The starting design was a helical minibinder of 67 residues, modelled against a bacterial exonuclease.

Target sequence: MFTHVDSPLLEEISAVTDDSGRYYSTPTGKLPSVTTVTGFKKAKFFAKWRAKNPREAKRVTSRGNTFHKLIEDYLNNEFVLERDKGDVFPNILELFLQLKPELDKIDNIVALEVPLWSTSVGLAGRVDCIAEHDGTLSIIDFKGSTRSKRREDIENYFLQATAYALMWQDRTGNAIDRFKILISCEDGEVQVFEGRPIDYTEKLFNEIRDYQESMGLFG

Starting binder: MRRLPFSFQRLIRRAARGDPRALREIERAFRETVRAYRSGQITYRLFLRFQLALALALRIAYRARRR

Folding the sequences together gives this model.
Amino acid sequence: MFTHVDSPLLEEISAVTDDSGRYYSTPTGKLPSVTTVTGFKKAKFFAKWRAKNPREAKRVTSRGNTFHKLIEDYLNNEFVLERDKGDVFPNILELFLQLKPELDKIDNIVALEVPLWSTSVGLAGRVDCIAEHDGTLSIIDFKGSTRSKRREDIENYFLQATAYALMWQDRTGNAIDRFKILISCEDGEVQVFEGRPIDYTEKLFNEIRDYQESMGLFG
Amino acid sequence: MRRLPFSFQRLIRRAARGDPRALREIERAFRETVRAYRSGQITYRLFLRFQLALALALRIAYRARRR
Repeated sequence: MFTHVDSPLLEEISAVTDDSGRYYSTPTGKLPSVTTVTGFKKAKFFAKWRAKNPREAKRVTSRGNTFHKLIEDYLNNEFVLERDKGDVFPNILELFLQLKPELDKIDNIVALEVPLWSTSVGLAGRVDCIAEHDGTLSIIDFKGSTRSKRREDIENYFLQATAYALMWQDRTGNAIDRFKILISCEDGEVQVFEGRPIDYTEKLFNEIRDYQESMGLFG
Repeated sequence: MRRLPFSFQRLIRRAARGDPRALREIERAFRETVRAYRSGQITYRLFLRFQLALALALRIAYRARRR
């Protein structure tokens, strides 16, 4: 049973996706999503891959959505394993059971699937989870993956988490100095990558600058 | 807590005017805030606050130069 602590009330934001990526309508205007900005350099590669692999692309998207929903329900104390496991596709249940020992280290949940934005940073998004993990207040992101990842290949996840830490402080005034990326892999691996936003803020702002340059924006 | 070797007000004003030095000065300031935190001169909360202020200055500078 997970403990939820008082969290600030944040305005909802709505997502719109177009040919250039995902944007959010925020109280101060339209802002690009964290994932669009941190992923834009590889966007053509992944679009090409999806076109060549439409069945696998659909499978991976459905896997991600279903896995995130199951984790969200579990952390909200709305999924009870022995009661509800029959309602879950076997492959999703397997990914969940692999990650469960790490999920069970989560406590004092401050935010779960919460919208964040910052005019100063120029980004918007929806953070998976902000909570203690293994005793440390962290930005927490959950991934299902076909194969295990190398740290050098997922730096964009670290930039995304860093952006959420900045947006969280912009919205709430509260600082978070740790992030954790929890990955459950179909090859049987479970990975926890962690880091500190301070080590990635310069890289994040370089990526934001590069994104704006690639879009031909005057501002 | 020690003061940083720059003024946010001055950086923002230069950025808004389209000063050609603004981008490099802002980039230097990002690195200075990291060094300030790592050397114990500022708290982590203040470090992130400075990063937000510098991010705003960067957006202003980029817009002023691109129009």

The binder's second helix set Phe30 against target Phe205, and Val34 and Tyr37 against target Ile198. Its third helix stretched from the target loop around Ala175, past Leu166 and Ser120, to the target's C-terminal end. Below, residues numbered up to 67 are the binder's, and those above 100 are the target's. All structures and outcomes here are computational predictions, untested by experiment.

## Variant 1: Phe30→Ile + Leu48→Phe + Arg59→Tyr + Arg63→Asn

Four interface residues changed together. Phe30 had rested on Phe205, and Leu48 on Gln169 and Ala175. Arg59 had hydrogen-bonded to the backbone of Thr119, while Arg63 lay against Phe218 and Gly219.

The variant ranked far worse than the start, which remained the working design. It could not be placed reliably on the target, so there were no new contacts to interpret, and no single change could be blamed.

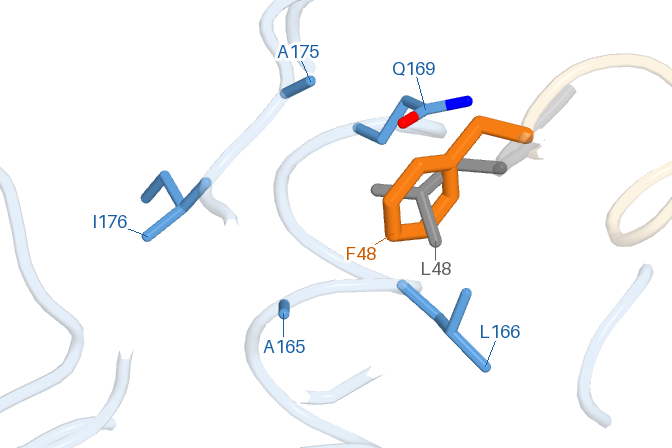
Leu48→Phe near Leu166, Gln169 and Ala175, with the old side chain in gray, the new one in orange and target residues in blue. Throughout, dashed lines are the polar contacts of just the one model drawn; the text counts only contacts that most of the models share.

## Variant 2: Leu48→Met

Leu48, the neighbour of Gln169 and Ala175, was now replaced alone. Predicted binding improved, and this became the working design.

Met48 kept Gln169 and traded Ala175 for Ala165 and Leu166. Further along, Ala55 met Val121 and Leu56 formed a backbone hydrogen bond with Ser120, though Arg63 left Phe218. Methionine is hydrophobic, unbranched and flexible, which probably let it fit more closely against the target helix.

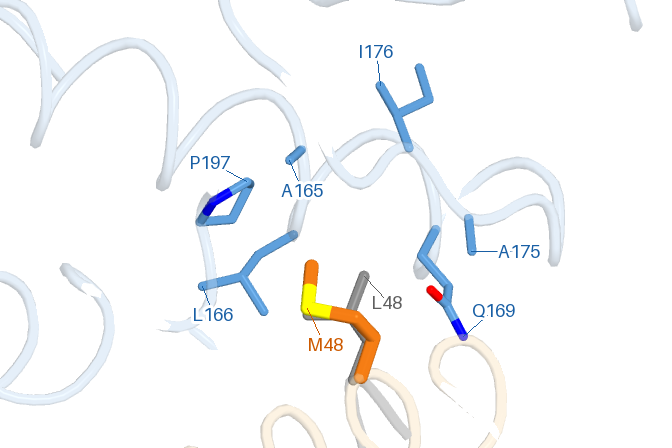
Leu48→Met beside target Ala165, Leu166, Gln169 and Ala175.

## Variant 3: Arg65→Ala

Arg65, near the end of the third helix, had only grazed Phe218. Trimming it left predicted binding essentially unchanged, and the change was not kept. Ala65 made no lasting contact, suggesting that this side chain contributed little.

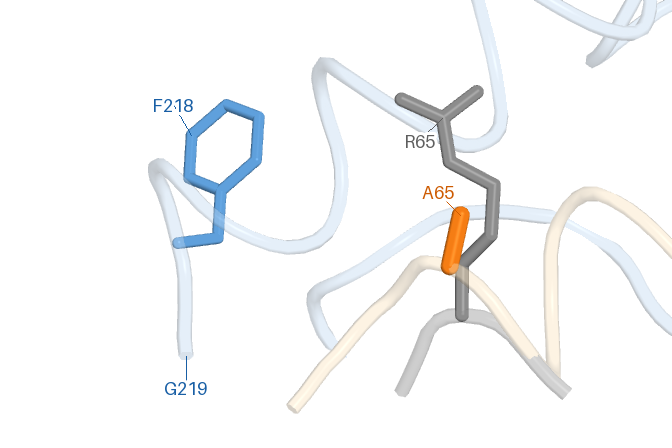
Arg65→Ala near target Phe218 and Gly219.

## Variant 4: Tyr62→Leu

In the working design, Tyr62 on the third helix lay against Arg209, Gln212 and Phe218. The leucine variant ranked better and was carried forward.

Leu62 retained Arg209 and Gln212 without adding a partner, so the contacts alone did not explain the gain. A compact aliphatic group may sit more comfortably than a ring against the carbon stems of those polar side chains.

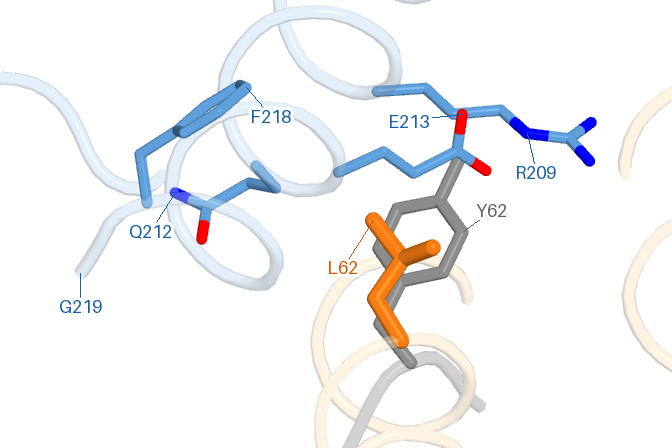
Tyr62→Leu with target Arg209, Gln212 and Phe218.

## Variant 5: Arg66→Ala

By this stage Arg66 only brushed Gln212 and Gly216. With alanine there, the ranking was about the same and the working design stood. Ala66 had no stable partner, and a new contact between Gln51 and Phe205 brought no evident benefit.

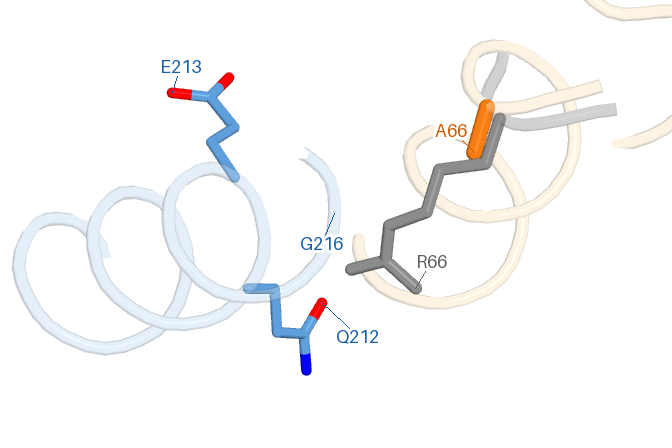
Arg66→Ala near target Gln212, Glu213 and Gly216.

## Variant 6: Glu27→Pro

Glu27, on the second helix, had formed a salt bridge with Arg209. Proline produced neither a predicted gain nor a loss and was not adopted.

Pro27 only skimmed Glu202 and Arg209, while Gln51 picked up Leu166 and Leu58 picked up Arg209. Either the salt bridge was worth little, as is common for exposed ion pairs, or the added packing made up for it.

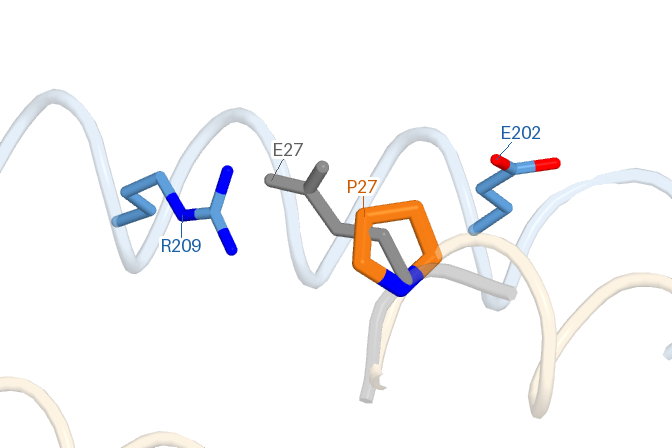
Glu27→Pro with target Glu202 and Arg209.

## Variant 7: Leu23→Phe + Arg59→Gln + Arg65→Ala + Arg66→Ala

Leu23, on the second helix, had scarcely reached Arg209, and Arg59 had bonded to the Thr119 backbone and leaned on Gly122. Arg65 had no consistent partner, and Arg66 grazed Gln212 and Gly216. Together the changes improved predicted binding, and all four entered the working design.

Phe23 lay against Arg209, Gln59 hydrogen-bonded to Gln212 and the Val121 backbone, and Ala66 touched Phe218. Aromatic rings pair well with arginine, and a glutamine amide can bridge two polar groups. Each alanine had been neutral alone, which hints at positions 23 and 59, but neither of those changes was isolated.

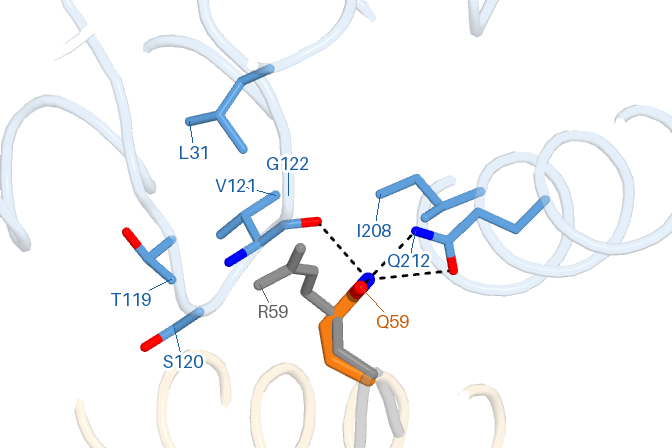
Arg59→Gln among target Thr119, Val121, Gly122 and Gln212.

## Variant 8: Arg49→Ser + Leu58→Ile + Leu62→Phe + Ala66→Gly

Along the third helix, Arg49 had brushed Gln169, Leu58 had covered Phe205 and Arg209, Leu62 had met Arg209 and Gln212, and Ala66 had touched Phe218. This combination ranked worse and was dropped.

Ser49 gained a hydrogen bond to Gln169, but Ile58 and Phe62 both lost Arg209, the ring lying against Gln212 and Glu213. Gly66 hardly reached Phe218, and Tyr37 lost its hydrogen bond to Arg196. Poorer packing around Arg209 is a plausible cause, though the four changes could not be separated.

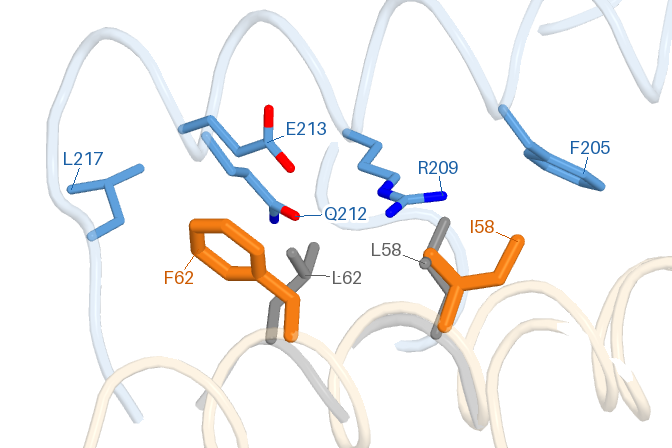
Leu62→Phe and Leu58→Ile with target Phe205, Arg209, Gln212 and Glu213.

## Variant 9: Glu27→Lys

This change reversed the charge of the residue paired with Arg209. Predicted binding held steady, and glutamate stayed in the working design.

Lys27 rested against Glu202, and Gln51 gained Leu166. With both an acidic and a basic target residue in reach, the position seemed to accept either charge.

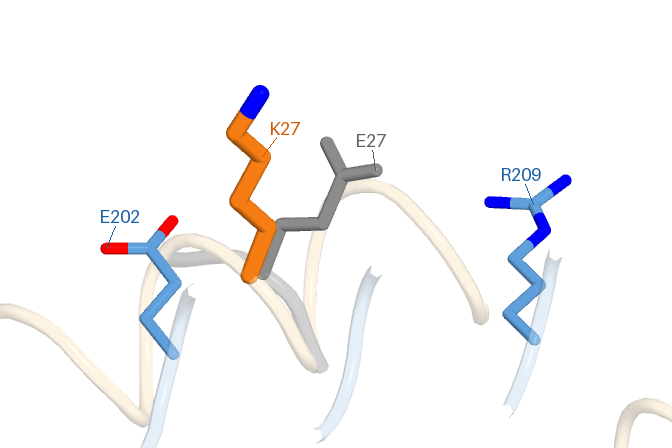
Glu27→Lys near target Glu202 and Arg209.

## Variant 10: Arg49→Asn

Arg49 had made only glancing contact with Gln169. The asparagine variant ranked level with the working design and was set aside. Asn49 did hydrogen-bond to Gln169, but such a bond may merely replace one that each amide already makes with water.

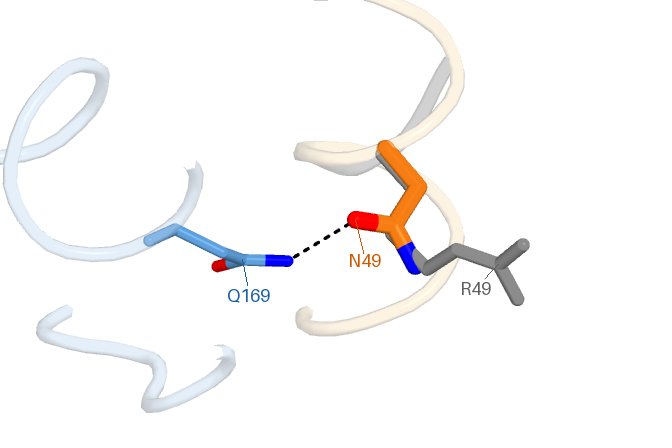
Arg49→Asn beside target Gln169.

## Variant 11: Leu56→Arg

Leu56, midway along the third helix, had leaned on Ser120 in a target loop. Arginine made no appreciable difference to the ranking, so leucine stayed.

Arg56 still touched Ser120 and made a backbone-to-backbone hydrogen bond with it. That bond needs no particular side chain, and the long stem of arginine probably stood in for leucine.

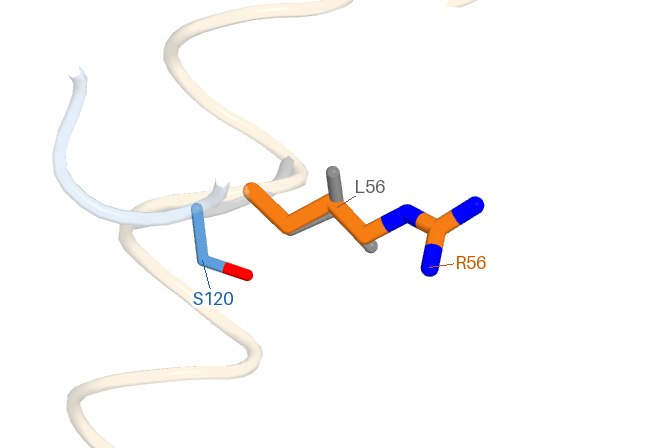
Leu56→Arg beside target Ser120.

## Variant 12: Phe23→Pro

The ring of Phe23 had lain against Arg209. Replacing it reduced predicted binding, and phenylalanine was retained.

Pro23 had no persistent target contact. Although Gln59 gained a bond to the Ser120 backbone, Gln51 lost Thr201, Ala55 lost Val121 and Leu58 lost Phe205. The cost could reflect the missing ring, distortion of the helix by proline, or both.

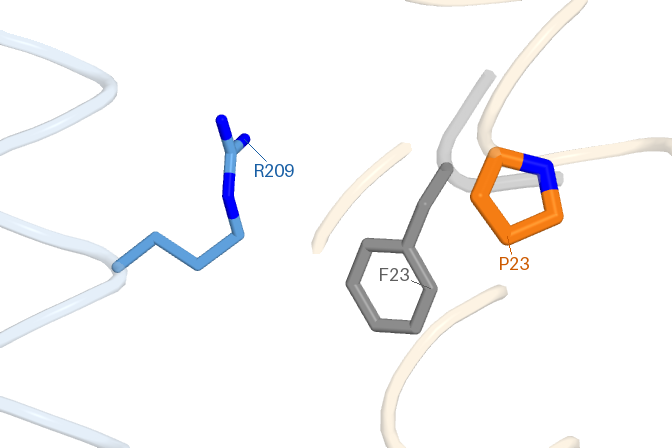
Phe23→Pro with target Arg209.

## Variant 13: Met48→Glu

Met48 had nestled against Ala165, Leu166 and Gln169. Glutamate brought a large predicted loss and was rejected.

Glu48 touched Gln169 and Ala175, and Tyr44 lost both its packing and its backbone hydrogen bond with Ile176. The original leucine had the same partners as Glu48, so charge is the likelier culprit. A carboxylate is costly to strip of water beside a nonpolar patch, and it may have unsettled Tyr44 one turn away.

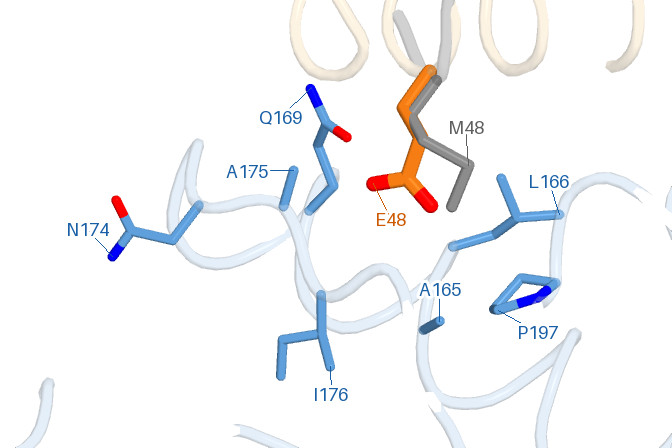
Met48→Glu among target Ala165, Leu166, Gln169, Ala175 and Ile176.

## Variant 14: Leu62→Ile

Leu62, lying against Arg209 and Gln212, was swapped for its isomer. The two ranked about equally, and leucine remained. Ile62 kept both partners, suggesting that the exact branching mattered little here.

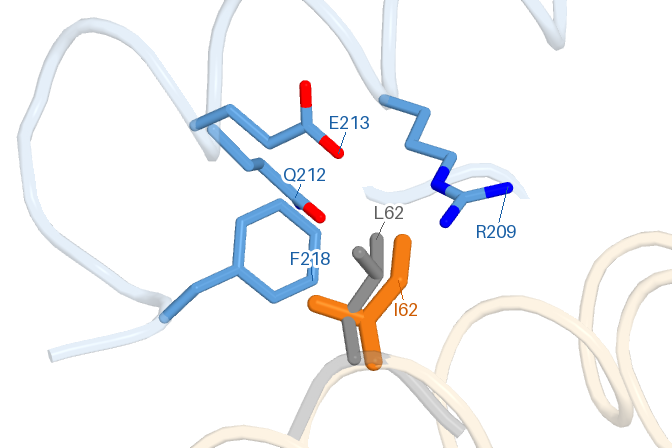
Leu62→Ile with target Arg209 and Gln212.

## Variant 15: Leu62→Lys

The same leucine, with its contacts to Arg209 and Gln212, next became lysine. Predicted binding was reduced, leaving the working design as it was.

Lys62 left both partners for Phe218, which Arg63 also touched. Meanwhile Phe23 lost Arg209, Gln51 lost Thr201 and Ala55 lost Val121. Repulsion between lysine and Arg209 may have shifted the binder.

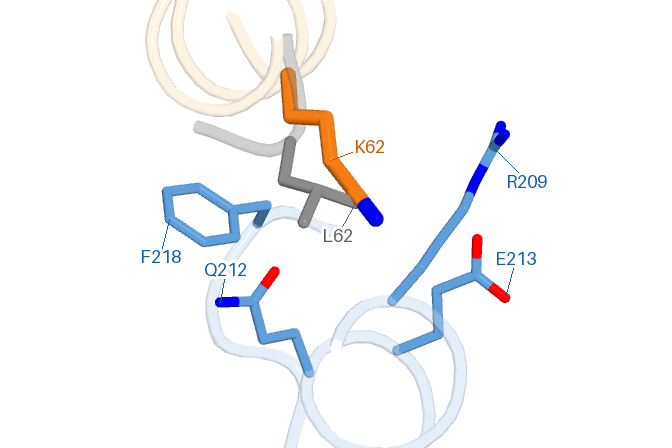
Leu62→Lys near target Arg209, Gln212 and Phe218.

## Variant 16: Glu27→Phe

Here an aromatic ring replaced the glutamate that was salt-bridged to Arg209. The result was a predicted gain, and the variant became the working design.

Phe27 spread across Phe205, Asn206 and Arg209. Elsewhere, Arg31 met Glu202, Gln51 met Leu166 and Ala55 met Ser120. Proline and lysine had also removed the salt bridge and brought Gln51 to Leu166 without benefit, so the gain probably came from the ring covering the target helix.

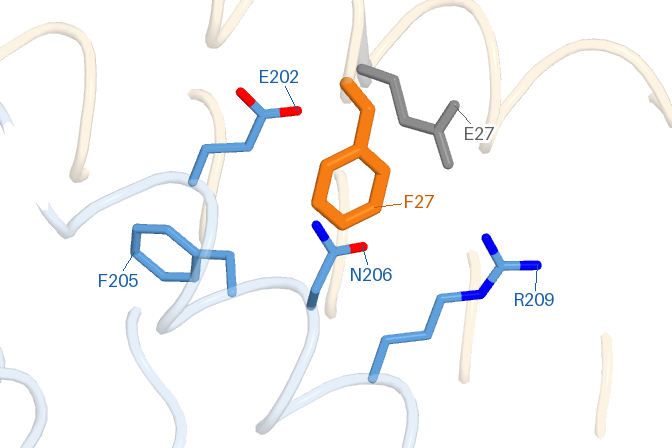
Glu27→Phe with target Glu202, Phe205, Asn206 and Arg209.

## Variant 17: Val34→Lys

Val34, on the second helix, had sat against Ile198. Predicted binding was about the same with lysine, which was not kept. Lys34 still touched Ile198, presumably through its carbon chain, with the charged tip left in water.

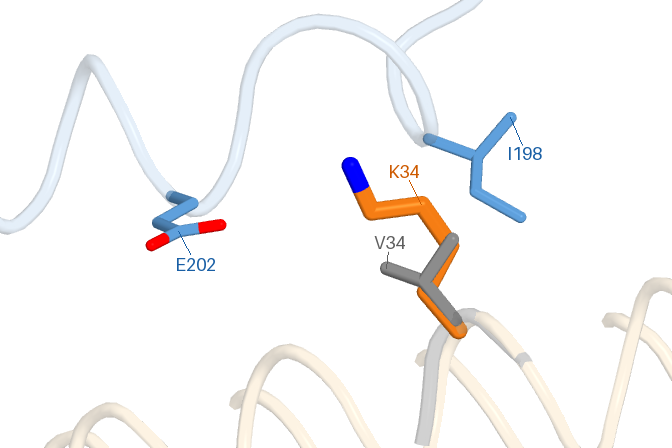
Val34→Lys near target Ile198 and Glu202.

## The best design and what the predictions favor

Variant 16 was the best overall and ranked far better than the start, with a confidently predicted interface. It carried Leu23→Phe + Glu27→Phe + Leu48→Met + Arg59→Gln + Tyr62→Leu + Arg65→Ala + Arg66→Ala.

Final binder: MRRLPFSFQRLIRRAARGDPRAFREIFRAFRETVRAYRSGQITYRLFMRFQLALALALQIALRAAAR

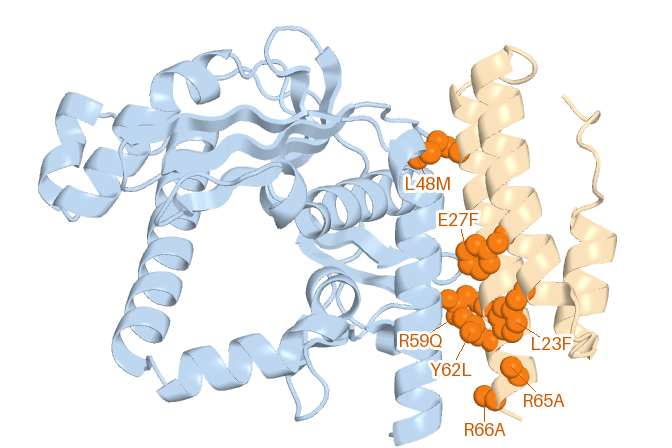
The final complex, with the target in pale blue, the binder in pale orange and side chains that differ from the start as orange spheres.

The predictions favor a binder that covers the target helix around Phe205 and Arg209 with nonpolar side chains: aromatic rings at 23 and 27, and leucine or isoleucine at 62. Despite its charge, Arg209 was better served by packing than by a salt bridge from position 27. At the patch formed by Ala165 and Leu166, they favor a flexible hydrophobic residue at 48, with methionine the best of those tried. Glutamine at 59 linked Val121 and Gln212, though its own contribution remained uncertain.

The rest of the modelled interface relied on Phe30, Ala55 and Leu58 around Phe205, on Val34, Tyr37 and Phe47 around Ile198, and on Gln51 and Leu52 against Leu166. Tyr44 held the Ile176 loop and Arg38 paired with Asp199. Most of these were never varied alone.

Positions 34, 49, 56, 65 and 66 tolerated the single changes tried, and an extra hydrogen bond at 49 or 56 brought no predicted gain. The predictions argue against proline at 23, a positive charge at 62 and, above all, a negative charge at 48.